Biochemist: Which surface of the target, A-type ATP synthase subunit F from a Candidatus Bathyarchaeota archaeon, does this 63-residue minibinder cover?

Target: MGKIAIVADQDTAMLFKLGGIRHTYAVRSQEEVEKVIKEIVEGGDFSVLILMERFAEVVQPLLTRMMKTQKYPIAITIPDRKGPIEKEVDPVFEIIKEALGVELKIKKKG

Starting binder: SLERKMQLLSQKQMVRDIGEIKDSISKAAKKAGDKDMENYAKMIADRLFSSAGKLLILAALAN

Here is the predicted structure of the unmutated complex.
Amino acid sequence: MGKIAIVADQDTAMLFKLGGIRHTYAVRSQEEVEKVIKEIVEGGDFSVLILMERFAEVVQPLLTRMMKTQKYPIAITIPDRKGPIEKEVDPVFEIIKEALGVELKIKKKG
Amino acid sequence: SLERKMQLLSQKQMVRDIGEIKDSISKAAKKAGDKDMENYAKMIADRLFSSAGKLLILAALAN
Repeated sequence: MGKIAIVADQDTAMLFKLGGIRHTYAVRSQEEVEKVIKEIVEGGDFSVLILMERFAEVVQPLLTRMMKTQKYPIAITIPDRKGPIEKEVDPVFEIIKEALGVELKIKKKG
Repeated sequence: SLERKMQLLSQKQMVRDIGEIKDSISKAAKKAGDKDMENYAKMIADRLFSSAGKLLILAALAN
């Protein structure tokens, strides 16, 4: 069973570290997010990648490409302190949509 | 088949591991005694719970 990585801003990462979560990565920029995610995907033994949804939106093309070429890690998102992003793209939902062969995105938006 | 059963067990463990993270951040936020941190931890916990549910659906579809 693989490990779980958290990629977040400094304040959010502190919360996970206080919770005893060993593989928590604090990042400050898009470049750092991309570097850390590539390291987690290519060099790590991780089954799940938890990242802040604003970072997921910034690096969505990278996440989509990696998840299409590799089964693991599965990306899931968490909100920042401002709350959930209304138009956030959910990587897990996109995987489920592809597996079902249906357009669940249409139903979600109404 | 045995292969499908082993993969389902691995995915269920993944969901349990996410649940442990959810509980750990909630406990850490409570211990800190900061209401803003507790509220934020609850938002994160709700998202992790929802994501674990979606992962269970994905695991069922992979069978």

Structural biologist: Its two helices lie across a largely hydrophobic face of strands and flanking helices, bordered by charged side chains. All structures and outcomes here come from computation, and none is measured.

Biochemist: With the starting binder as the parent, meaning the best design so far, evaluate the effect of Gln11→Trp/Ile21→Gln/Tyr40→Phe/Ser51→Leu on predicted affinity.

Structural biologist: Predicted affinity falls sharply. The variant cannot be placed reliably, so its contacts are unknown. In the parent, Ile21 sits against target Ile4, Phe16 and Ile21, a greasy patch that may disfavor glutamine.

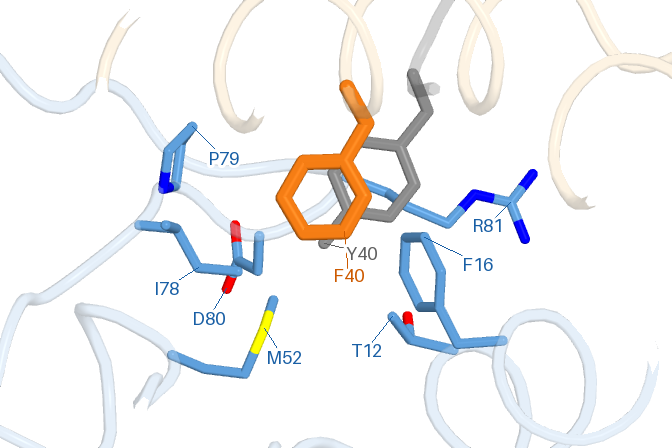
Tyr40→Phe near target Thr12 and Pro79, with the old side chain gray, the new one orange and target residues blue. Throughout, dashed lines are the polar contacts of just the one model drawn; only those that persist from model to model count as bonds in the text.

Biochemist: After Asp17→Thr/Tyr40→Gln/Lys54→Ile, is the binder expected to attach better?

Structural biologist: No, it is expected to attach far less well. Gln40 keeps tyrosine's hydrogen bond to target Thr12 but loses the one to the Pro79 backbone. Ile54 cannot replace lysine's salt bridge to target Asp90. A new bridge from binder Asp36 to target Arg81 apparently fails to compensate.

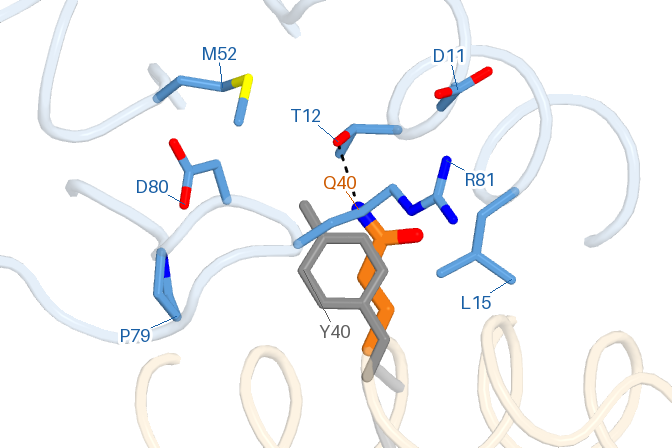
Tyr40→Gln beside target Thr12, Leu15, Pro79 and Arg81.

Biochemist: What's the likely effect of Gln11→Ala/Ile21→Val/Ala28→Ile/Ser51→Pro?

Structural biologist: A large predicted loss in binding, with no dependable arrangement of the complex. The parent's Ser51 meets target Ile76 from within the second helix, which proline could disrupt, though the other replacements may contribute.

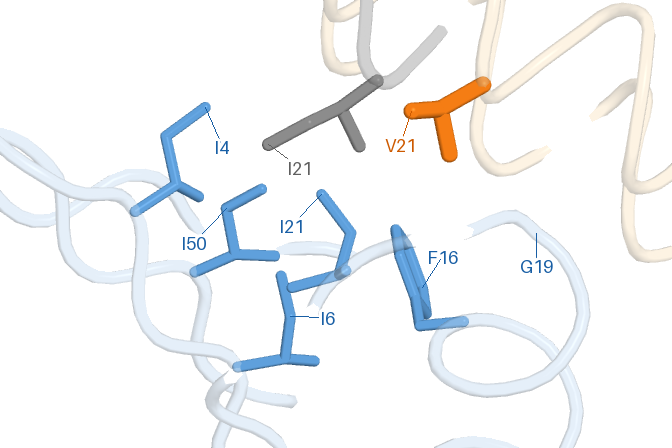
Binder Ile21→Val among target Ile4, Phe16 and Ile21.

Biochemist: True or false: Ile21→Val/Ser24→Met/Arg47→Asp/Leu55→Phe strengthens modelled binding.

Structural biologist: False; modelled binding gets much weaker. Arg47 forms a salt bridge with target Glu53 and a hydrogen bond with Thr77. Aspartate loses both and may repel the glutamate. The shorter Val21 loses target Ile4, and broader contacts from binder Met24 and Phe55 do not rescue the variant.

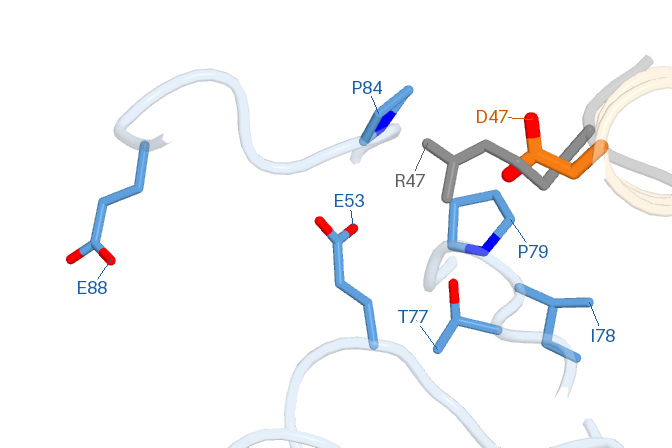
Arg47→Asp near target Glu53, Thr77 and Pro79.

Biochemist: Evaluate the effect of Gln11→Ser/Arg47→Gln/Leu48→Phe/Lys54→Arg.

Structural biologist: Computed affinity decreases greatly, and the binder shifts position. Gln47 hydrogen-bonds to target Glu53 and Thr77 but lacks arginine's charge. Phe48 trades target Ile78 for Ile76. Arg54, although still positive, leaves target Asp90 for Phe93. Losing both salt bridges plausibly matters.

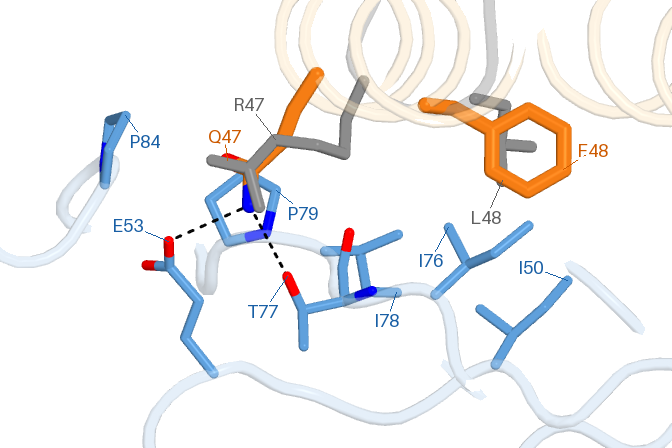
Arg47→Gln/Leu48→Phe with target Ile50, Glu53, Ile76 and Thr77.

Biochemist: Does Arg16→Phe/Ile18→Thr/Met37→Glu improve predicted attachment?

Structural biologist: No, predicted attachment is much poorer. Thr18 loses isoleucine's contact with target Ile76, while Glu37 exchanges methionine's packing against target Leu15 for a salt bridge with Arg81. Phe16 finds no lasting partner. The lost hydrophobic packing may outweigh the new charge pair.

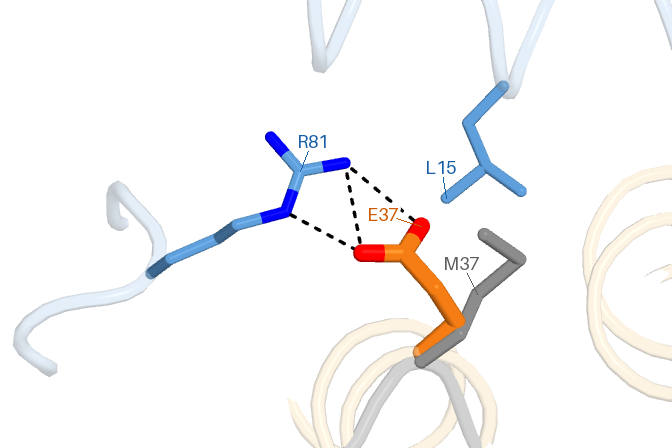
Met37→Glu beside target Leu15 and Arg81.

Biochemist: What's the likely effect of Gln11→Tyr/Ser24→Gly/Ala45→Ser?

Structural biologist: A predicted gain in binding, so this variant becomes the parent. Tyr11 rests against target Ile74, where glutamine has no stable contact. Gly24 only grazes serine's partner, target Gly19, and Ser45 stays out of contact. Binder Glu3 also gains a salt bridge with target Lys71. The added packing and bridge may help, but no replacement can be credited alone.

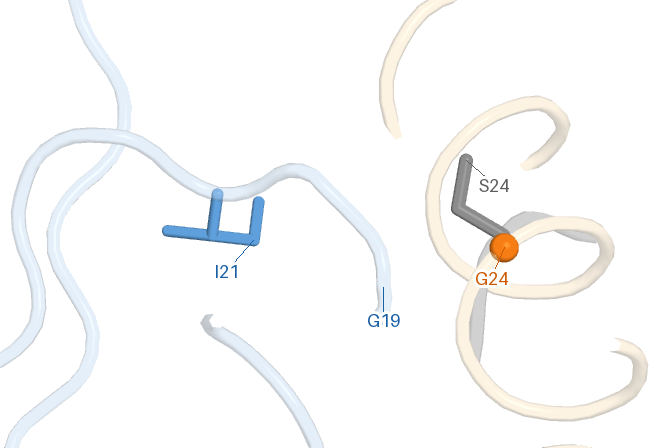
Ser24→Gly near target Gly19 and Ile21.

Biochemist: True or false: Leu9→Glu/Ala28→Ile/Ala41→Met/Lys54→Ile strengthens this parent's predicted binding.

Structural biologist: False; predicted binding gets far weaker. Lys54 pairs with target Asp90 while lying against Val92 and Ile96, and isoleucine keeps only glancing contacts. The bridge from Glu3 to target Lys71 also disappears. Extra packing by Ile28 and Met41 seems insufficient to offset this.

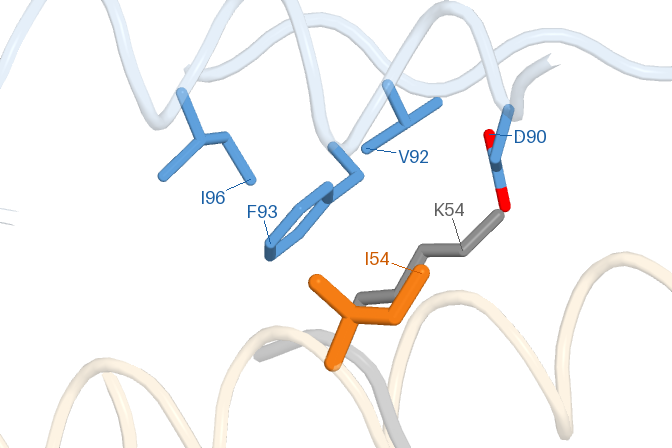
Lys54→Ile with target Asp90, Val92, Phe93 and Ile96.

Biochemist: Evaluate the effect of Leu9→Ile/Ala28→Val/Ile44→Leu/Arg47→Leu.

Structural biologist: Modelled affinity drops steeply. Val28 adds target Leu15, and Leu44 adds target Ile78 and Pro79. However, Leu47 retains only target Ile78, losing arginine's bonds to Glu53 and Thr77. Hydrocarbon is probably a poor substitute at this polar edge.

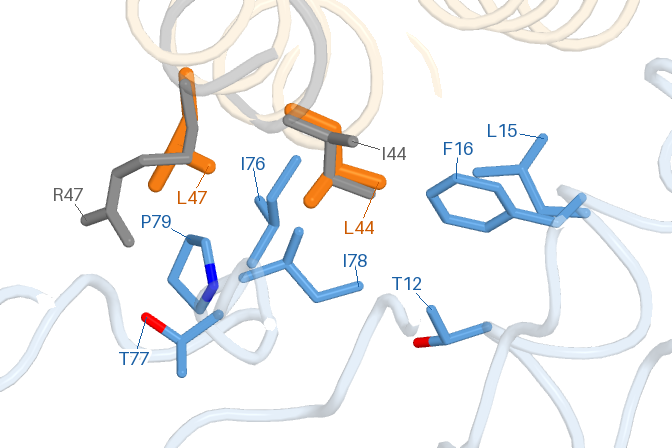
Arg47→Leu/Ile44→Leu near target Phe16, Thr77, Ile78 and Pro79.

Biochemist: After Met14→Trp/Met37→Leu/Leu55→Asp/Ile57→Val, is the binder expected to attach better?

Structural biologist: No, expected attachment is far weaker. Flexible Met14 fits against target Ser47, Val48, Tyr72 and Ile74, whereas rigid tryptophan keeps only Val48. Asp55 puts a probably unfavorable charge beside target Ile74, and Val57 loses target Ile96. The salt bridges to target Lys71 and Asp90 also break.

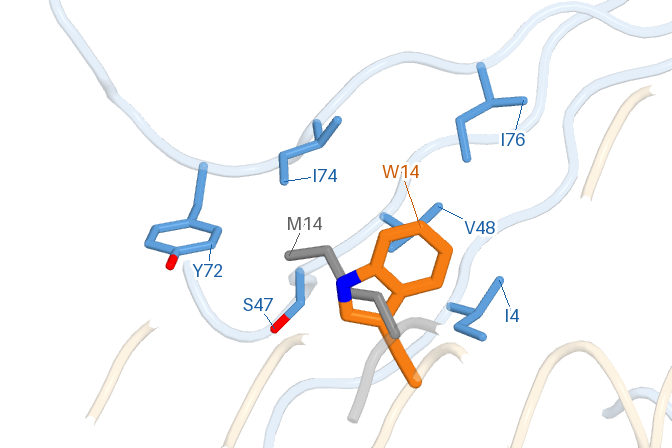
Met14→Trp among target Ser47, Val48, Tyr72 and Ile74.

Biochemist: What's the likely effect of Ile21→Val/Ala28→Leu/Leu61→Pro?

Structural biologist: A large loss in computed binding. Leu28 adds target Leu15, but Val21 no longer reaches target Ile4. Pro61 gives up leucine's contact with target Leu100 and may distort the helix end, which would fit binder Ile57 losing target Ile96.

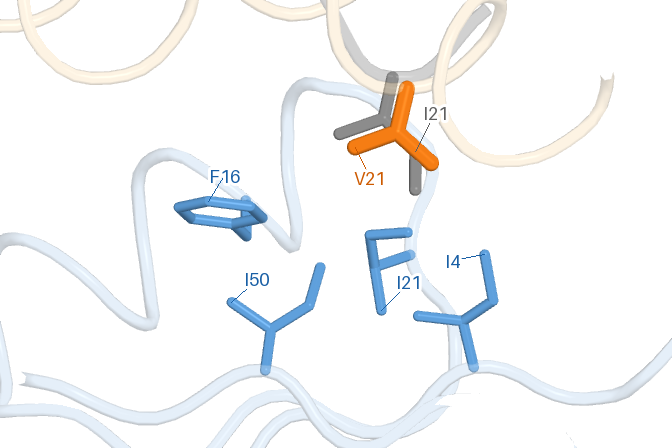
Binder Ile21→Val beside target Ile4, Phe16, Ile21 and Ile50.

Biochemist: True or false: Tyr11→Trp/Met37→Tyr/Arg47→Asn/Ile57→Leu strengthens computed binding.

Structural biologist: False; computed binding weakens greatly. Short, neutral Asn47 keeps only target Pro79, forfeiting the bonds to Glu53 and Thr77. Position 11 moves from target Ile74 to Leu100, Tyr37 leaves target Leu15 to hydrogen-bond with Arg81, and Leu57 loses target Ile96. Any of these could contribute.

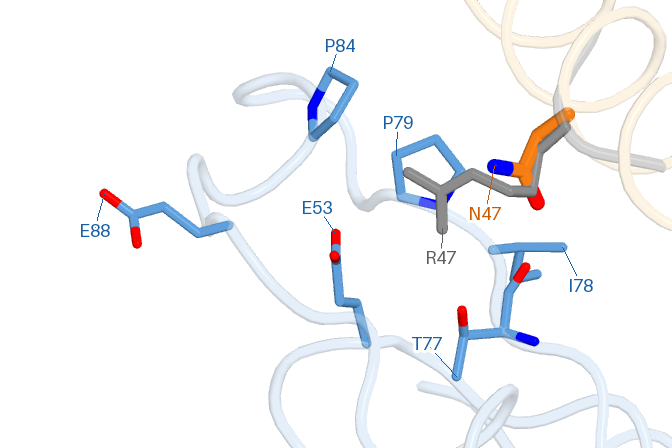
Arg47→Asn with target Glu53, Thr77 and Pro79.

Biochemist: Evaluate the effect of Glu3→Ala/Gln7→Glu/Leu55→Arg.

Structural biologist: Predicted affinity decreases. Glu7 takes over Glu3's salt bridge with target Lys71. Arg55 keeps leucine's contact with target Ile74 and adds Ile96, but its charge may be costly beside these nonpolar residues. Binder Met14 also loses target Ser47 and Tyr72.

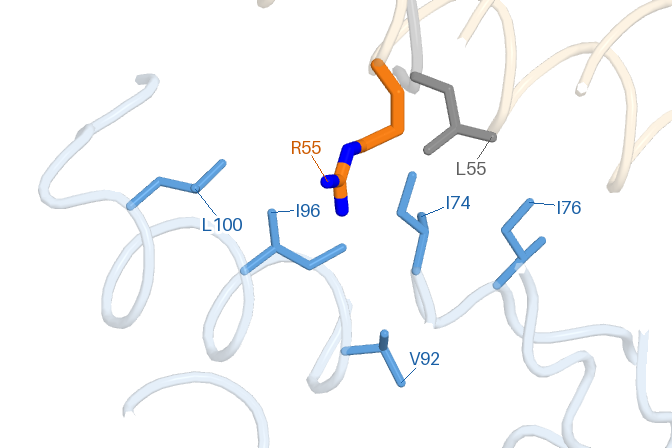
Leu55→Arg near target Ile74, Val92 and Ile96.

Biochemist: Does Gln7→Tyr/Ile21→Trp/Arg47→His/Ile57→Leu improve modelled attachment?

Structural biologist: No, modelled attachment is much worse. His47 preserves a hydrogen bond to the target's Thr77 backbone, but not the Glu53 salt bridge. Trp21 leaves target Ile4 and reaches Leu15 and Gly19, perhaps being too bulky for isoleucine's place. Leu57 loses target Ile96, and binder Met14 sheds much of its packing.

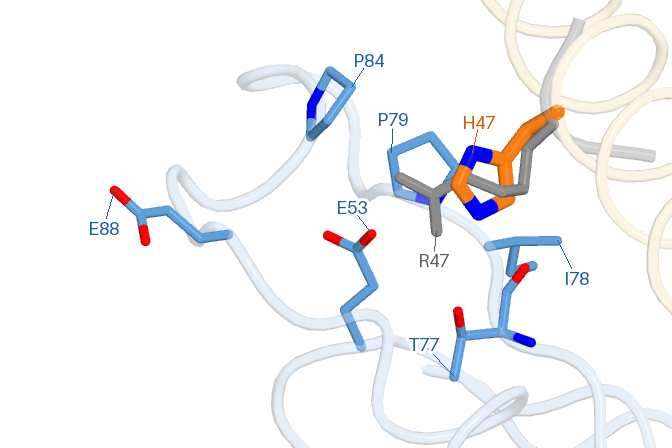
Arg47→His beside target Glu53, Thr77 and Pro79.

Biochemist: What's the likely effect of Leu9→Ile/Ile21→Phe/Lys54→Ser?

Structural biologist: A steep loss in predicted binding. Phe21 keeps target Phe16 and Ile21 but misses Ile4, suggesting that shape matters alongside hydrophobicity. Ser54 lacks lysine's bridge to target Asp90, and binder Ile57 and Leu61 lose target Ile96 and Leu100.

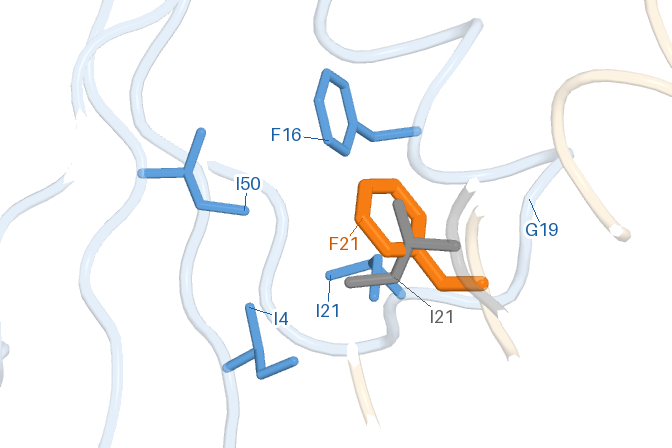
Binder Ile21→Phe with target Ile4, Phe16 and Ile21.

Biochemist: True or false: Leu8→Thr/Ser10→Ala/Met37→Leu/Ser51→Ala strengthens predicted binding.

Structural biologist: True, predicted binding improves, and this variant becomes the parent. The contacts hardly explain why. Leu37 and Ala51 keep their predecessors' partners, target Leu15 and Ile76. Thr8 has no steady partner, Ala10 eases away from target Tyr72, and Ile44 regains target Ile78. Alanine may stabilize the helices better than serine.

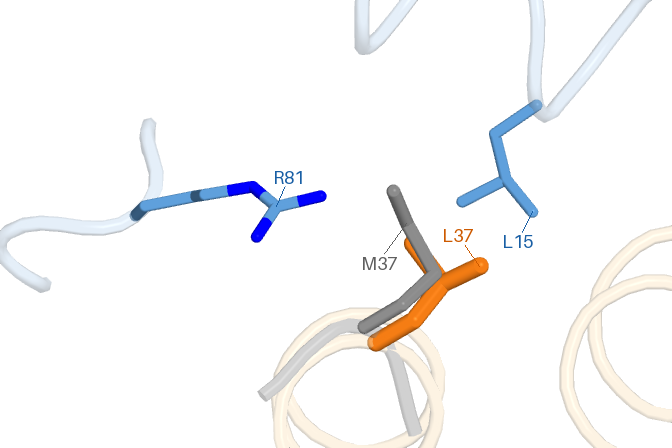
Met37→Leu near target Leu15 and Arg81.

Biochemist: Evaluate the effect of Ile21→Met/Leu37→Val/Tyr40→Phe/Leu58→Val on this parent.

Structural biologist: Computed affinity decreases. Met21 keeps isoleucine's partners and adds target Ile6 and Ile50. However, Phe40 lacks tyrosine's hydroxyl and loses the hydrogen bonds to target Thr12 and Pro79. Val37 only brushes target Leu15, and Val58 loses target Ile95. These losses plausibly outweigh methionine's wider reach.

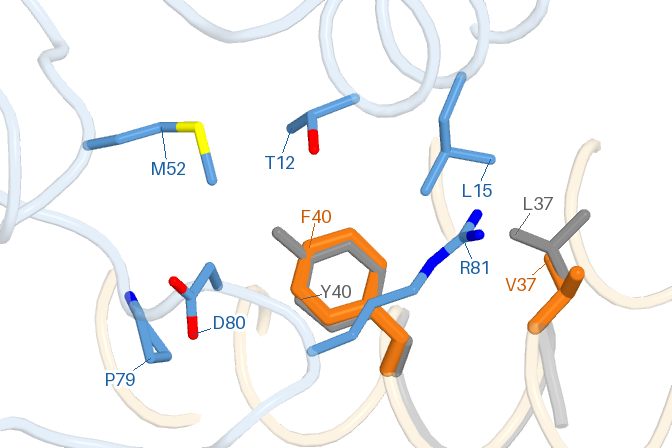
Tyr40→Phe/Leu37→Val with target Thr12, Leu15, Pro79 and Arg81.

Biochemist: Which design is best overall?

Structural biologist: The one carrying Gln11→Tyr/Ser24→Gly/Ala45→Ser and Leu8→Thr/Ser10→Ala/Met37→Leu/Ser51→Ala. It is predicted to bind far better than the start, with a confidently modelled interface.

Final binder: SLERKMQTLAYKQMVRDIGEIKDGISKAAKKAGDKDLENYAKMISDRLFSAAGKLLILAALAN

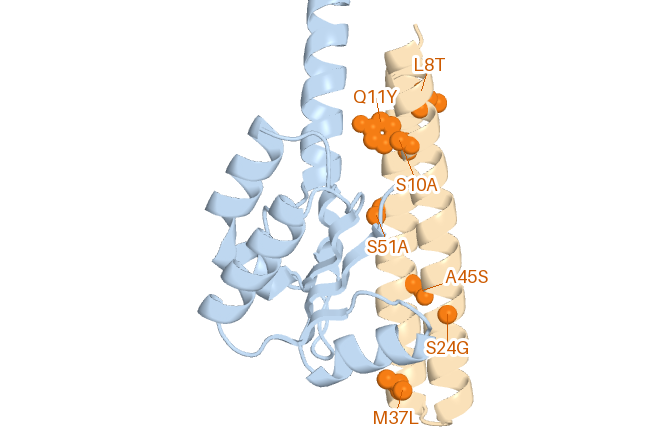
The final complex, with the target pale blue, the binder pale orange and side chains that differ from the start as orange spheres.

Biochemist: What does this target want from a binder?

Structural biologist: The predictions favor a closely fitted hydrophobic center. On the first helix, that means flexible Met14 against target Val48, Tyr72 and Ile74, and aliphatic Ile21 and Ile25 around target Phe16. On the second, it means Leu37 on target Leu15, Ile44 on target Phe16 and Ile78, and small Ala51 on target Ile76. Binder Ile57, Leu58 and Leu61 cover the target helix bearing Ile96 and Leu100.

Around that center, they favor specific polar partners: Tyr40 for target Thr12 and the Pro79 backbone, Arg47 for target Glu53 and Thr77, Lys54 for target Asp90, and Glu3 for target Lys71.

Because the replacements come in groups, individual preferences remain inferences. The predictions argue against removing the polar groups at binder positions 40, 47 and 54, putting short or aromatic side chains at 21, adding charge at 55, and placing proline in the second helix.